The starting design is a helical minibinder of 81 residues that lies against a BrnT-like toxin, mainly through its first and third helices.

Target: MQNEPVVAPSAYKHGVDADDTLHAFSNPLFVHRDDEGFTMIVGPATDAHLIEVGYIVASDGTPVIIHSMRPARPKFMR

Starting design: MLFFQMAANYILSPDLVSLEEFKELLEELKRRRREVKEEIKKAPEGSPEAIRAAMVYAGLSSLIDIIEDLIEKKIEELANQ

Here is the predicted structure of the unmutated complex.
Amino acid sequence: MQNEPVVAPSAYKHGVDADDTLHAFSNPLFVHRDDEGFTMIVGPATDAHLIEVGYIVASDGTPVIIHSMRPARPKFMR
Amino acid sequence: MLFFQMAANYILSPDLVSLEEFKELLEELKRRRREVKEEIKKAPEGSPEAIRAAMVYAGLSSLIDIIEDLIEKKIEELANQ
């Protein structure tokens, strides 16, 4: 079973392409988790600008990225 | 509660999910989003509680959009049977 992330349609809503989303997903600088299973990270896009990427995890361990936004909002940069 | 995991499962395998199951999840996501909005109102600005609630609200909003789209597609699918 592969754990490669799936980029859901909602992750494109703010105009961030999959390459930038996946780059940030793979290189988290700040991580915020809740007990219900949503994770928000802040990491660099391919040009090093910081973006926020939100994901959930399926029962088989597959990450599903449902939110991606450039630039990352300051409240998540800590 | 495992709403986020259930949503992930439904997104990965929508053909295995009934219209009723999608609608039930949607109701729960909307109920949870209303609860989280109230948590934001009660939490001190800039507090860890407010930040966590804000991120959960964003996640729930994204899921609601996805699930509404999947419901629409499921309805179209059933109409073409």
């Amino acid at each position: 079973m592969q754990n490669e992330p799936v980029v859901a349609p909602s992750a494109y809503k703010h105009g961030v392409d999959a390459d930038d989303t996946l780059h940030a997903f793979s290189n988290p600088l700040f991580v915020h988790r809740d007990d219900e299973g949503f994770t928000m990270i802040v990491g660099p896009a391919t040009d090093a600008h910081l973006i926020e990427v939100g994901y959930i995890v399926a029962s088989d361990g597959t990450p599903v990225i449902i939110h991606s936004m450039r630039p990352a909002r300051p409240k998540f940069m800590r | 509660m495992l709403f986020f995991q259930m949503a992930a499962n439904y997104i990965l395998s929508p053909d295995l999910v009934s219209l009723e199951e999608f609608k039930e999840l949607l109701e729960e996501l909307k109920r949870r989003r209303r609860e989280v909005k109230e948590e934001i109102k009660k939490a001190p600005e800039g507090s860890p509680e407010a930040i966590r609630a804000a991120m959960v609200y964003a996640g729930l909003s994204s899921l609601i959009d996805i699930i509404e789209d999947l419901i629409e597609k499921k309805i179209e699918e059933l109409a073409n049977q």

All structures and binding effects here are computed, not measured, and may be mistaken. Residues belong to the binder unless marked as the target's.

On helix 1, F4, A8, I11 and L12 cover a largely nonpolar surface including target F38, I56, A58 and V64, while N9 hydrogen-bonds to the backbone and side chain of target S59. On helix 3, M55 rests among target F38, M40 and F76, and L63 against target I56 and I66. Salt bridges join R32 to target E36 and D65 to target K13. Each mutant is built on, and compared with, the best design so far.

A7->G + L12->F is predicted to be strongly deleterious. A7 grazes target I56, and L12 fits against target V6, T62 and V64. Glycine may destabilize helix 1 and the ring may fit poorly, but the mutant cannot be placed reliably enough to tell.

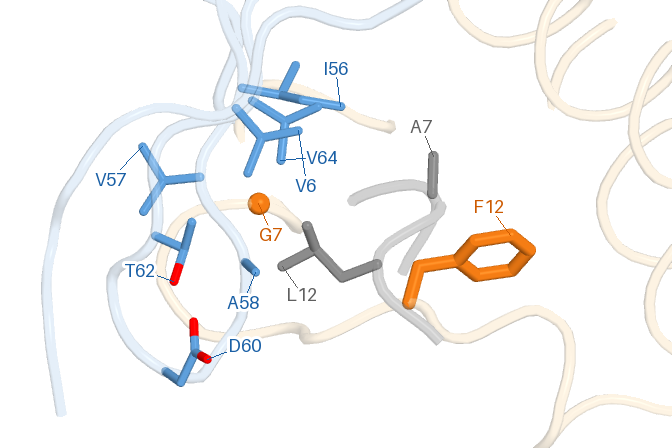
A7->G + L12->F overlaid on the earlier pose, with old side chains gray, new ones orange, and target residues including V6, I56 and V64 blue. Each close-up shows one of several predicted models, with close polar atoms joined by dashes; the description keeps to bonds found in a majority of the models.

A54->E + S62->T is predicted to be beneficial. Alanine only brushes target K75, whereas glutamate forms a salt bridge with it. Threonine stays against target I66 but loses serine's hydrogen bond to that backbone. The charge pair may help, though the replacements are not tested separately. Both carry forward.

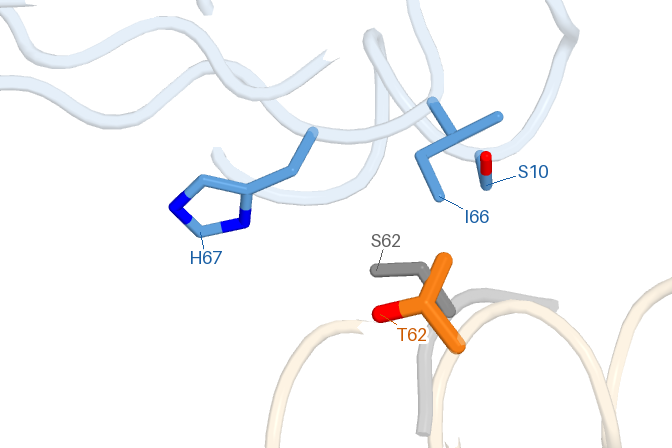
S62->T beside target S10, I66 and H67.

For N9->Y + M55->Y, the prediction is strongly deleterious. Both hydrogen bonds to target S59 vanish, and Q5 leaves target A58 and S59. Y55 bonds to the backbone of target R33 but gives up target F38 and M40, so both helices lose packing.

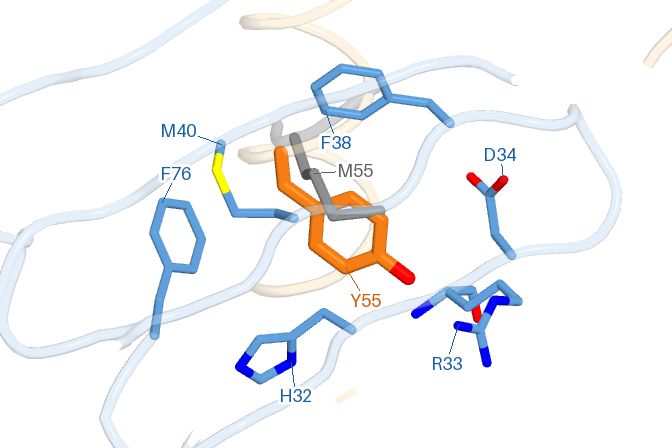
M55->Y among target R33, F38, M40 and F76.

N9->Y + T62->F is also predicted to be strongly deleterious. F62 adds contact with target F38 and H67, yet Y9 again lets go of target S59. Extra packing on helix 3 apparently cannot make up for that loss.

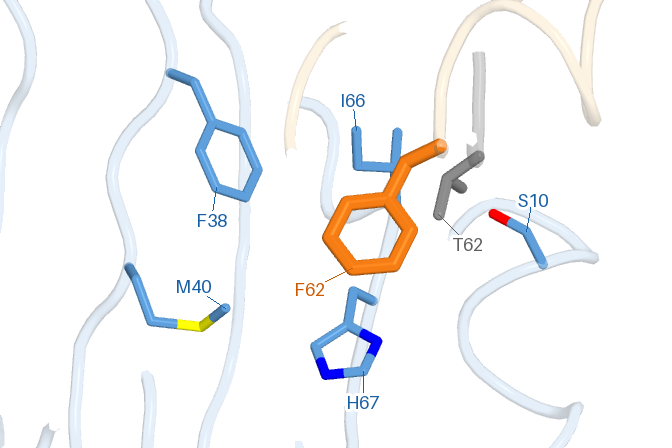
T62->F near target F38, I66 and H67.

G46->W + L63->M comes out as deleterious in the prediction. The loop tryptophan reaches target K75, but methionine touches only target I56, where leucine spans target I56 and I66. Branched leucine may fill this space better.

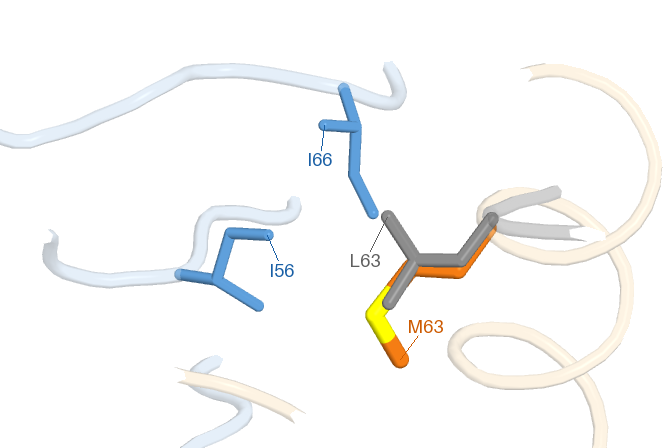
L63->M with target I56 and I66.

Q5->E + T62->V is predicted to be neutral and is not kept. Each replacement roughly preserves shape, and the contacts persist: E5 with target A58 and S59, V62 with target I66. The threonine hydroxyl seems dispensable.

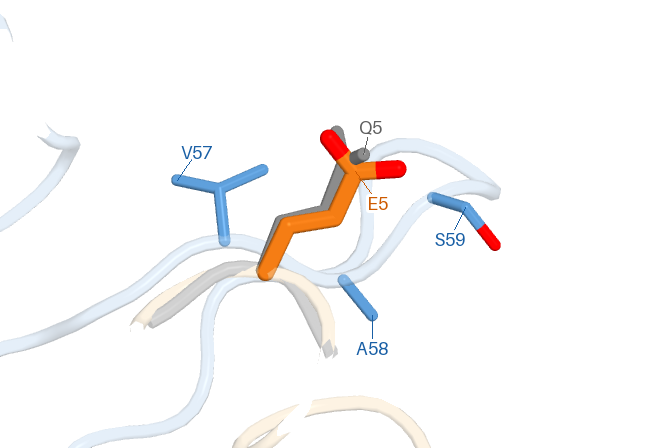
Q5->E beside target V57, A58 and S59.

A7->S + I11->E has a strongly deleterious predicted effect, and no reliable pose emerges. The original side chains lie by target I56 and V64. Polar groups, especially a charged one, would probably shed water there without finding partners.

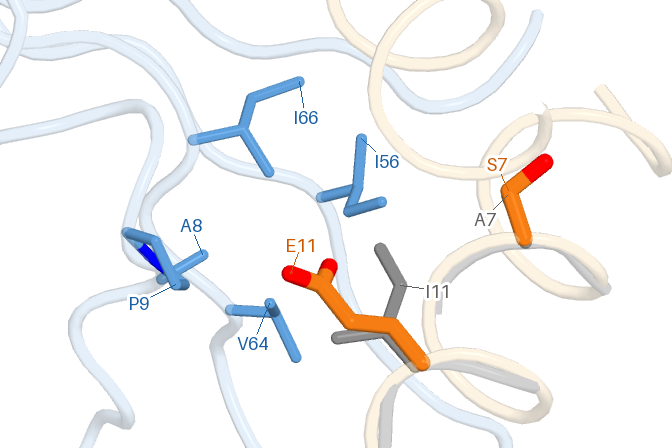
A7->S + I11->E overlaid on the earlier pose, near target I56 and V64.

With Q5->E + V56->T, the prediction is neutral. E5 again keeps glutamine's contacts, while T56 hydrogen-bonds to target D34 and touches target E36. The new bond may merely replace one to water. Neither replacement is retained.

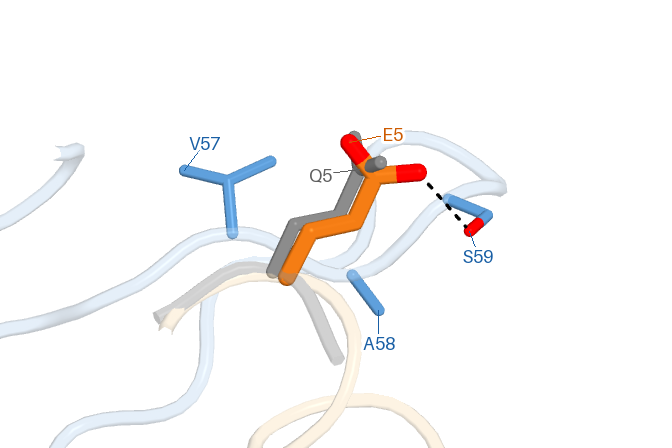
Q5->E against target A58 and S59.

V56->I + L63->V is likewise predicted to be neutral and is set aside. Isoleucine extends from target D34 to target E36, while the shorter valine scarcely reaches target I56 and I66. Gain and loss may cancel.

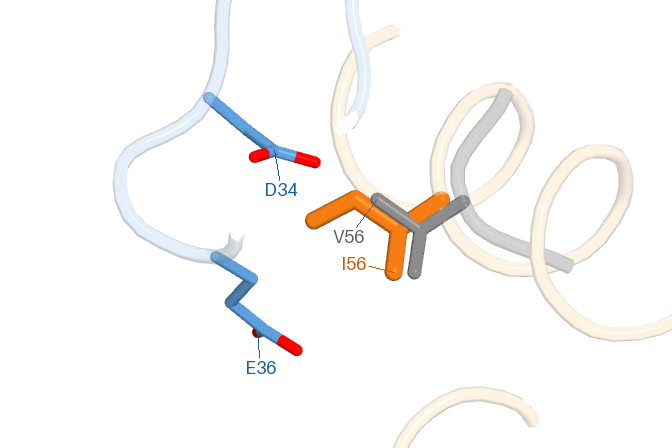
V56->I next to target D34 and E36.

N9->L + L63->F is predicted to be strongly deleterious. Leucine is close to asparagine in size, but its side chain cannot hydrogen-bond to target S59. F63 gains target F38, yet the binder shifts and F4 slips off target G37 and I56.

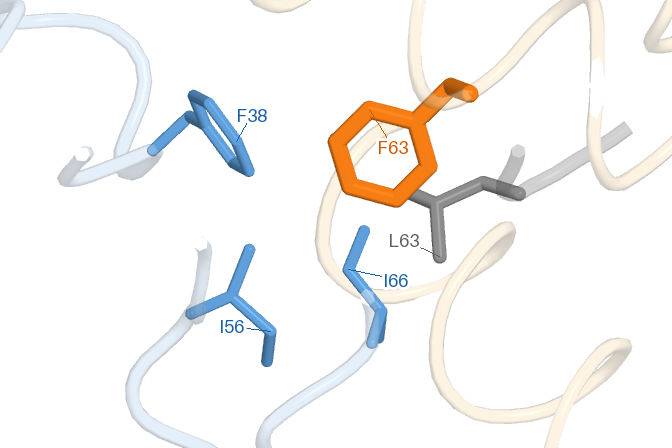
L63->F among target F38, I56 and I66.

For L12->F + L63->E, the computed effect is strongly deleterious. Glutamate abandons target I56 and I66, plausibly because they offer its charge no partner. F12 trades target V6 and T62 for target A58, and N9 loses its bond to the backbone of target S59.

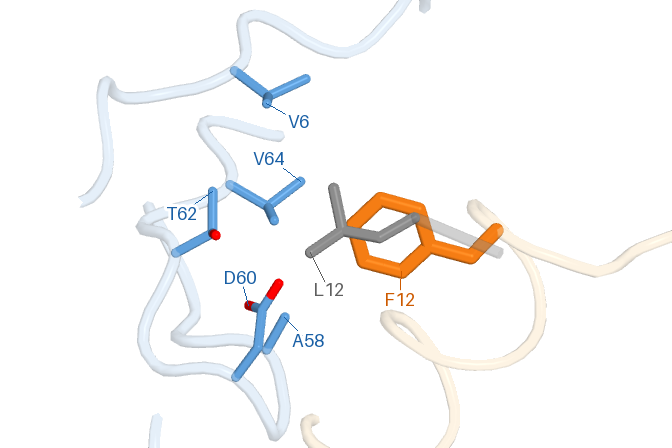
L12->F near target V6, A58, T62 and V64.

N9->S + I11->M + T62->R is predicted to be deleterious. Serine, perhaps too short, fails to hold target S59, and position 11 exchanges target V64 for target I66. Arginine touches more of the target but brings positive charge near target K13, a likely repulsion.

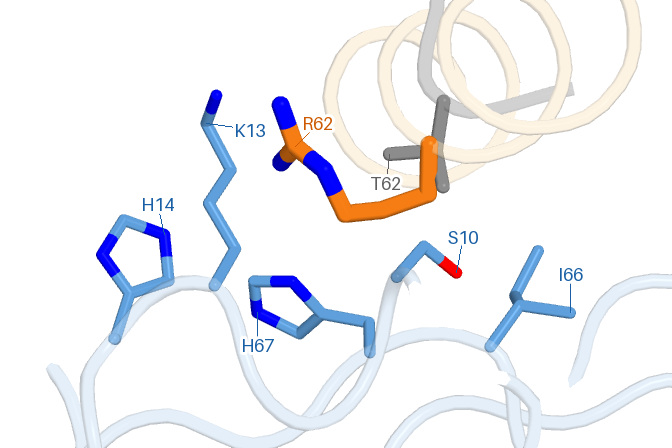
T62->R beside target S10, K13, I66 and H67.

N9->L + L12->F gives a strongly deleterious prediction. The bonds to target S59 disappear, F12 misses target T62, and both Q5 and A8 leave target A58. The disturbance thus spreads along helix 1.

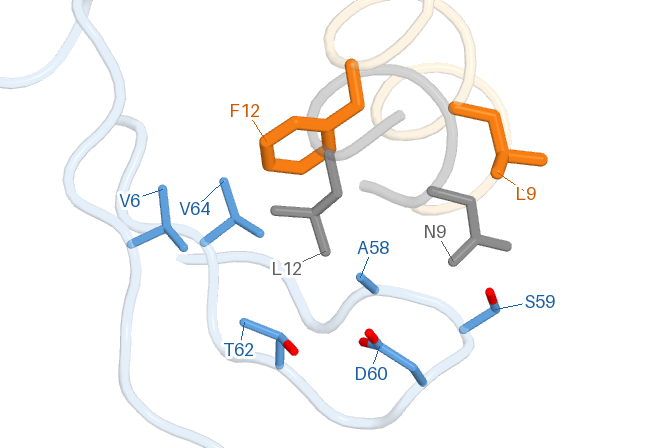
N9->L + L12->F with target V6, S59, T62 and V64.

F4->Y + Q5->Y + L12->S is predicted to be strongly deleterious. Y5 keeps glutamine's partners, but Y4 loses target I56, and serine retains only a glancing contact with target V64. Lost nonpolar packing is the likely cost.

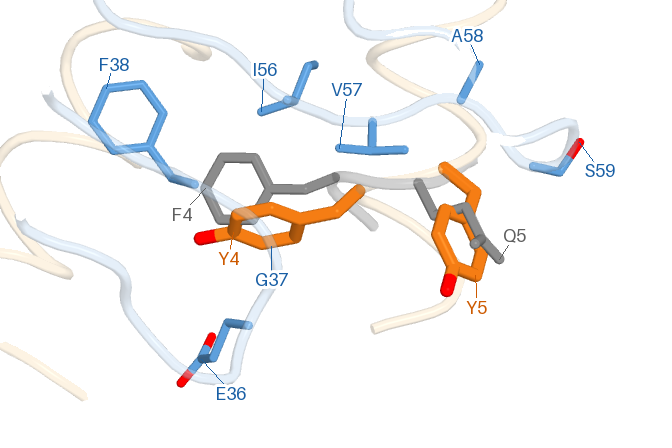
F4->Y + Q5->Y near target F38, I56, A58 and S59.

With N9->T + I11->W + L12->F, the predicted effect is again strongly deleterious. Tryptophan adds target V6, A8 and P9, but threonine does not bond to target S59, and F12 touches only target A58. Broader contact at one position does not appear to rescue its neighbors.

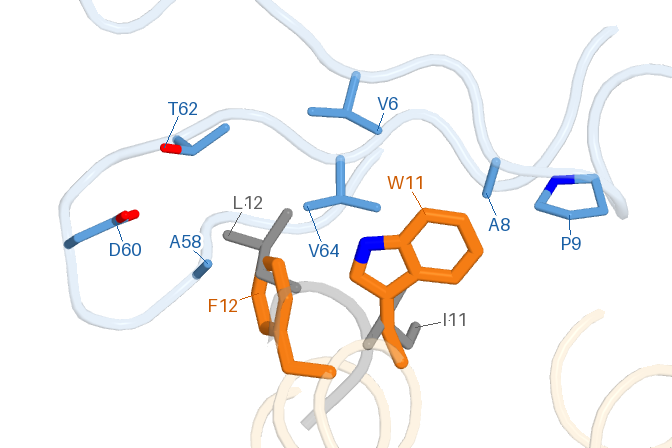
I11->W + L12->F among target V6, P9, A58 and V64.

F4->K + Q5->L + A7->L is predicted to be strongly deleterious. L7 settles against target I56 and K4 bonds to the backbone of target D35. However, position 4 no longer covers target F38 and I56, and positions 5 and 9 both release target S59, losses that seem to outweigh the gains.

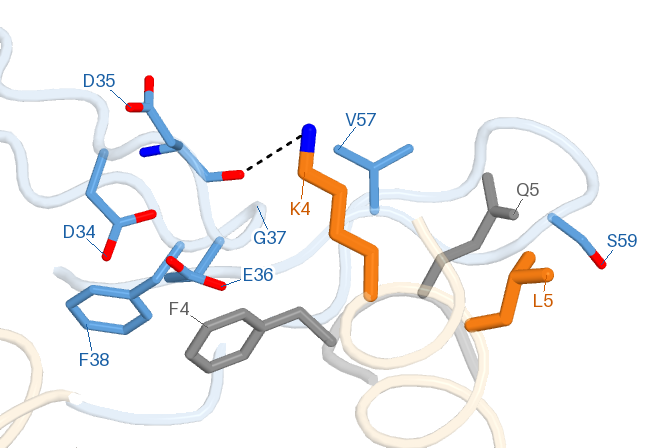
F4->K + Q5->L beside target D35, E36, F38 and S59.

I51->D + A58->T is predicted to be beneficial. Aspartate gives up target F76 for a salt bridge with target R78. Where alanine has no lasting contact, threonine meets target H67 and hydrogen-bonds to target R73. Either may help by complementing this basic region, and both carry forward.

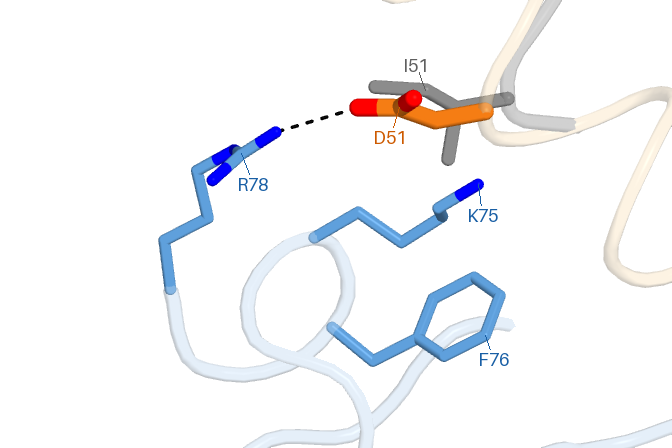
I51->D with target K75, F76 and R78.

For D51->I + M55->G + I66->Q, the prediction is beneficial, and all three are kept. The restored isoleucine trades the salt bridge for packing against target H32, F76 and R78. Glutamine leaves target I66, touches target P9 and hydrogen-bonds to the backbone and side chain of target S10. Glycine surrenders most of methionine's packing, so its contacts explain no benefit; the other replacements may be compensating for it.

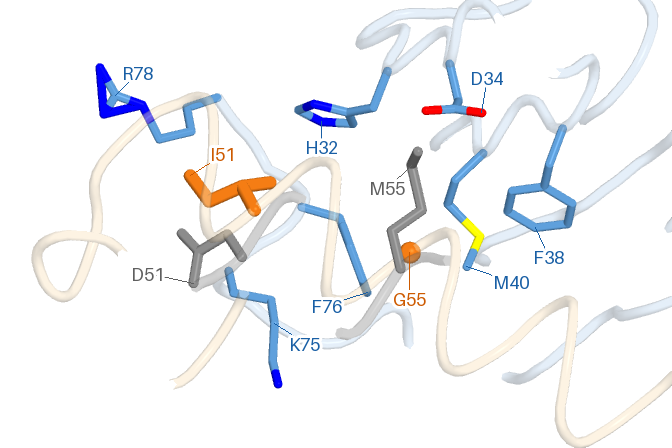
D51->I + M55->G among target H32, F38, M40, F76 and R78.

V56->T + E68->K + K73->Q is predicted to be neutral and is not adopted. T56 again hydrogen-bonds to target D34 without evident gain. Positions 68 and 73 make no lasting contact with the target before or after.

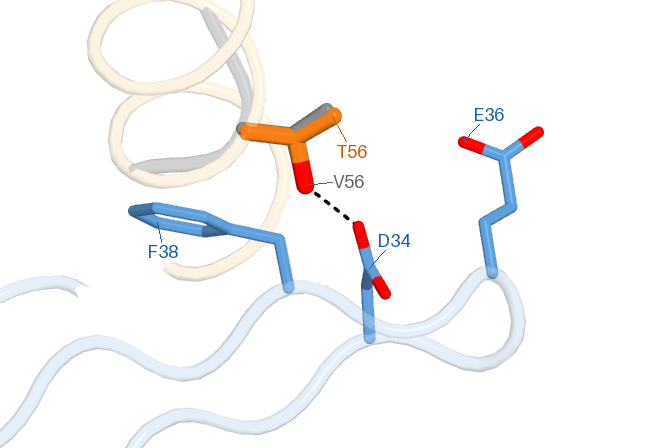
V56->T near target D34, E36 and F38.

The best design overall carries A54->E + M55->G + A58->T + S62->T + I66->Q. It is predicted to bind far better than the start, with a confidently modelled interface.

Final design: MLFFQMAANYILSPDLVSLEEFKELLEELKRRRREVKEEIKKAPEGSPEAIRAEGVYTGLSTLIDQIEDLIEKKIEELANQ

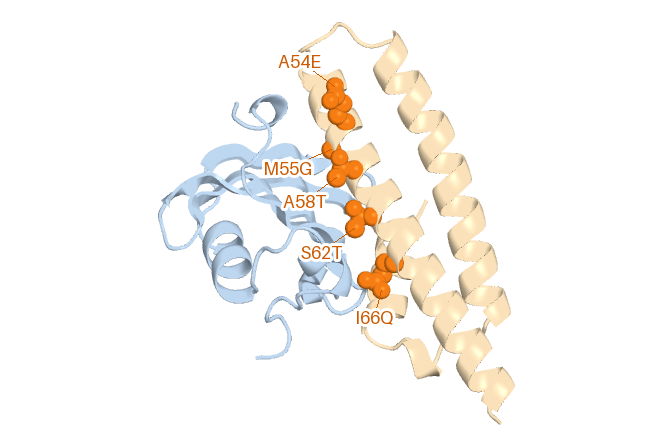
The final complex, with the target pale blue, the binder pale orange and side chains that differ from the start as orange spheres.

On helix 1, the predictions favor keeping the original fit: phenylalanine at 4 over target F38 and I56, asparagine at 9 for target S59, and leucine at 12 against target V6, T62 and V64. Every mutant altering these positions fares worse, although none alters just one residue.

On helix 3, they favor nonpolar side chains at 51 and 63 alongside well-matched polar ones: glutamate at 54 for target K75, threonine at 58 for target R73, aspartate at 65 for target K13, and glutamine at 66 for target S10. Positions 56 and 62 accept compact branched residues, and 55 need not be large. The predictions argue against charge at 4, 11 or 63, arginine beside target K13, and added bulk that comes at the expense of the hydrogen bonds to target S59.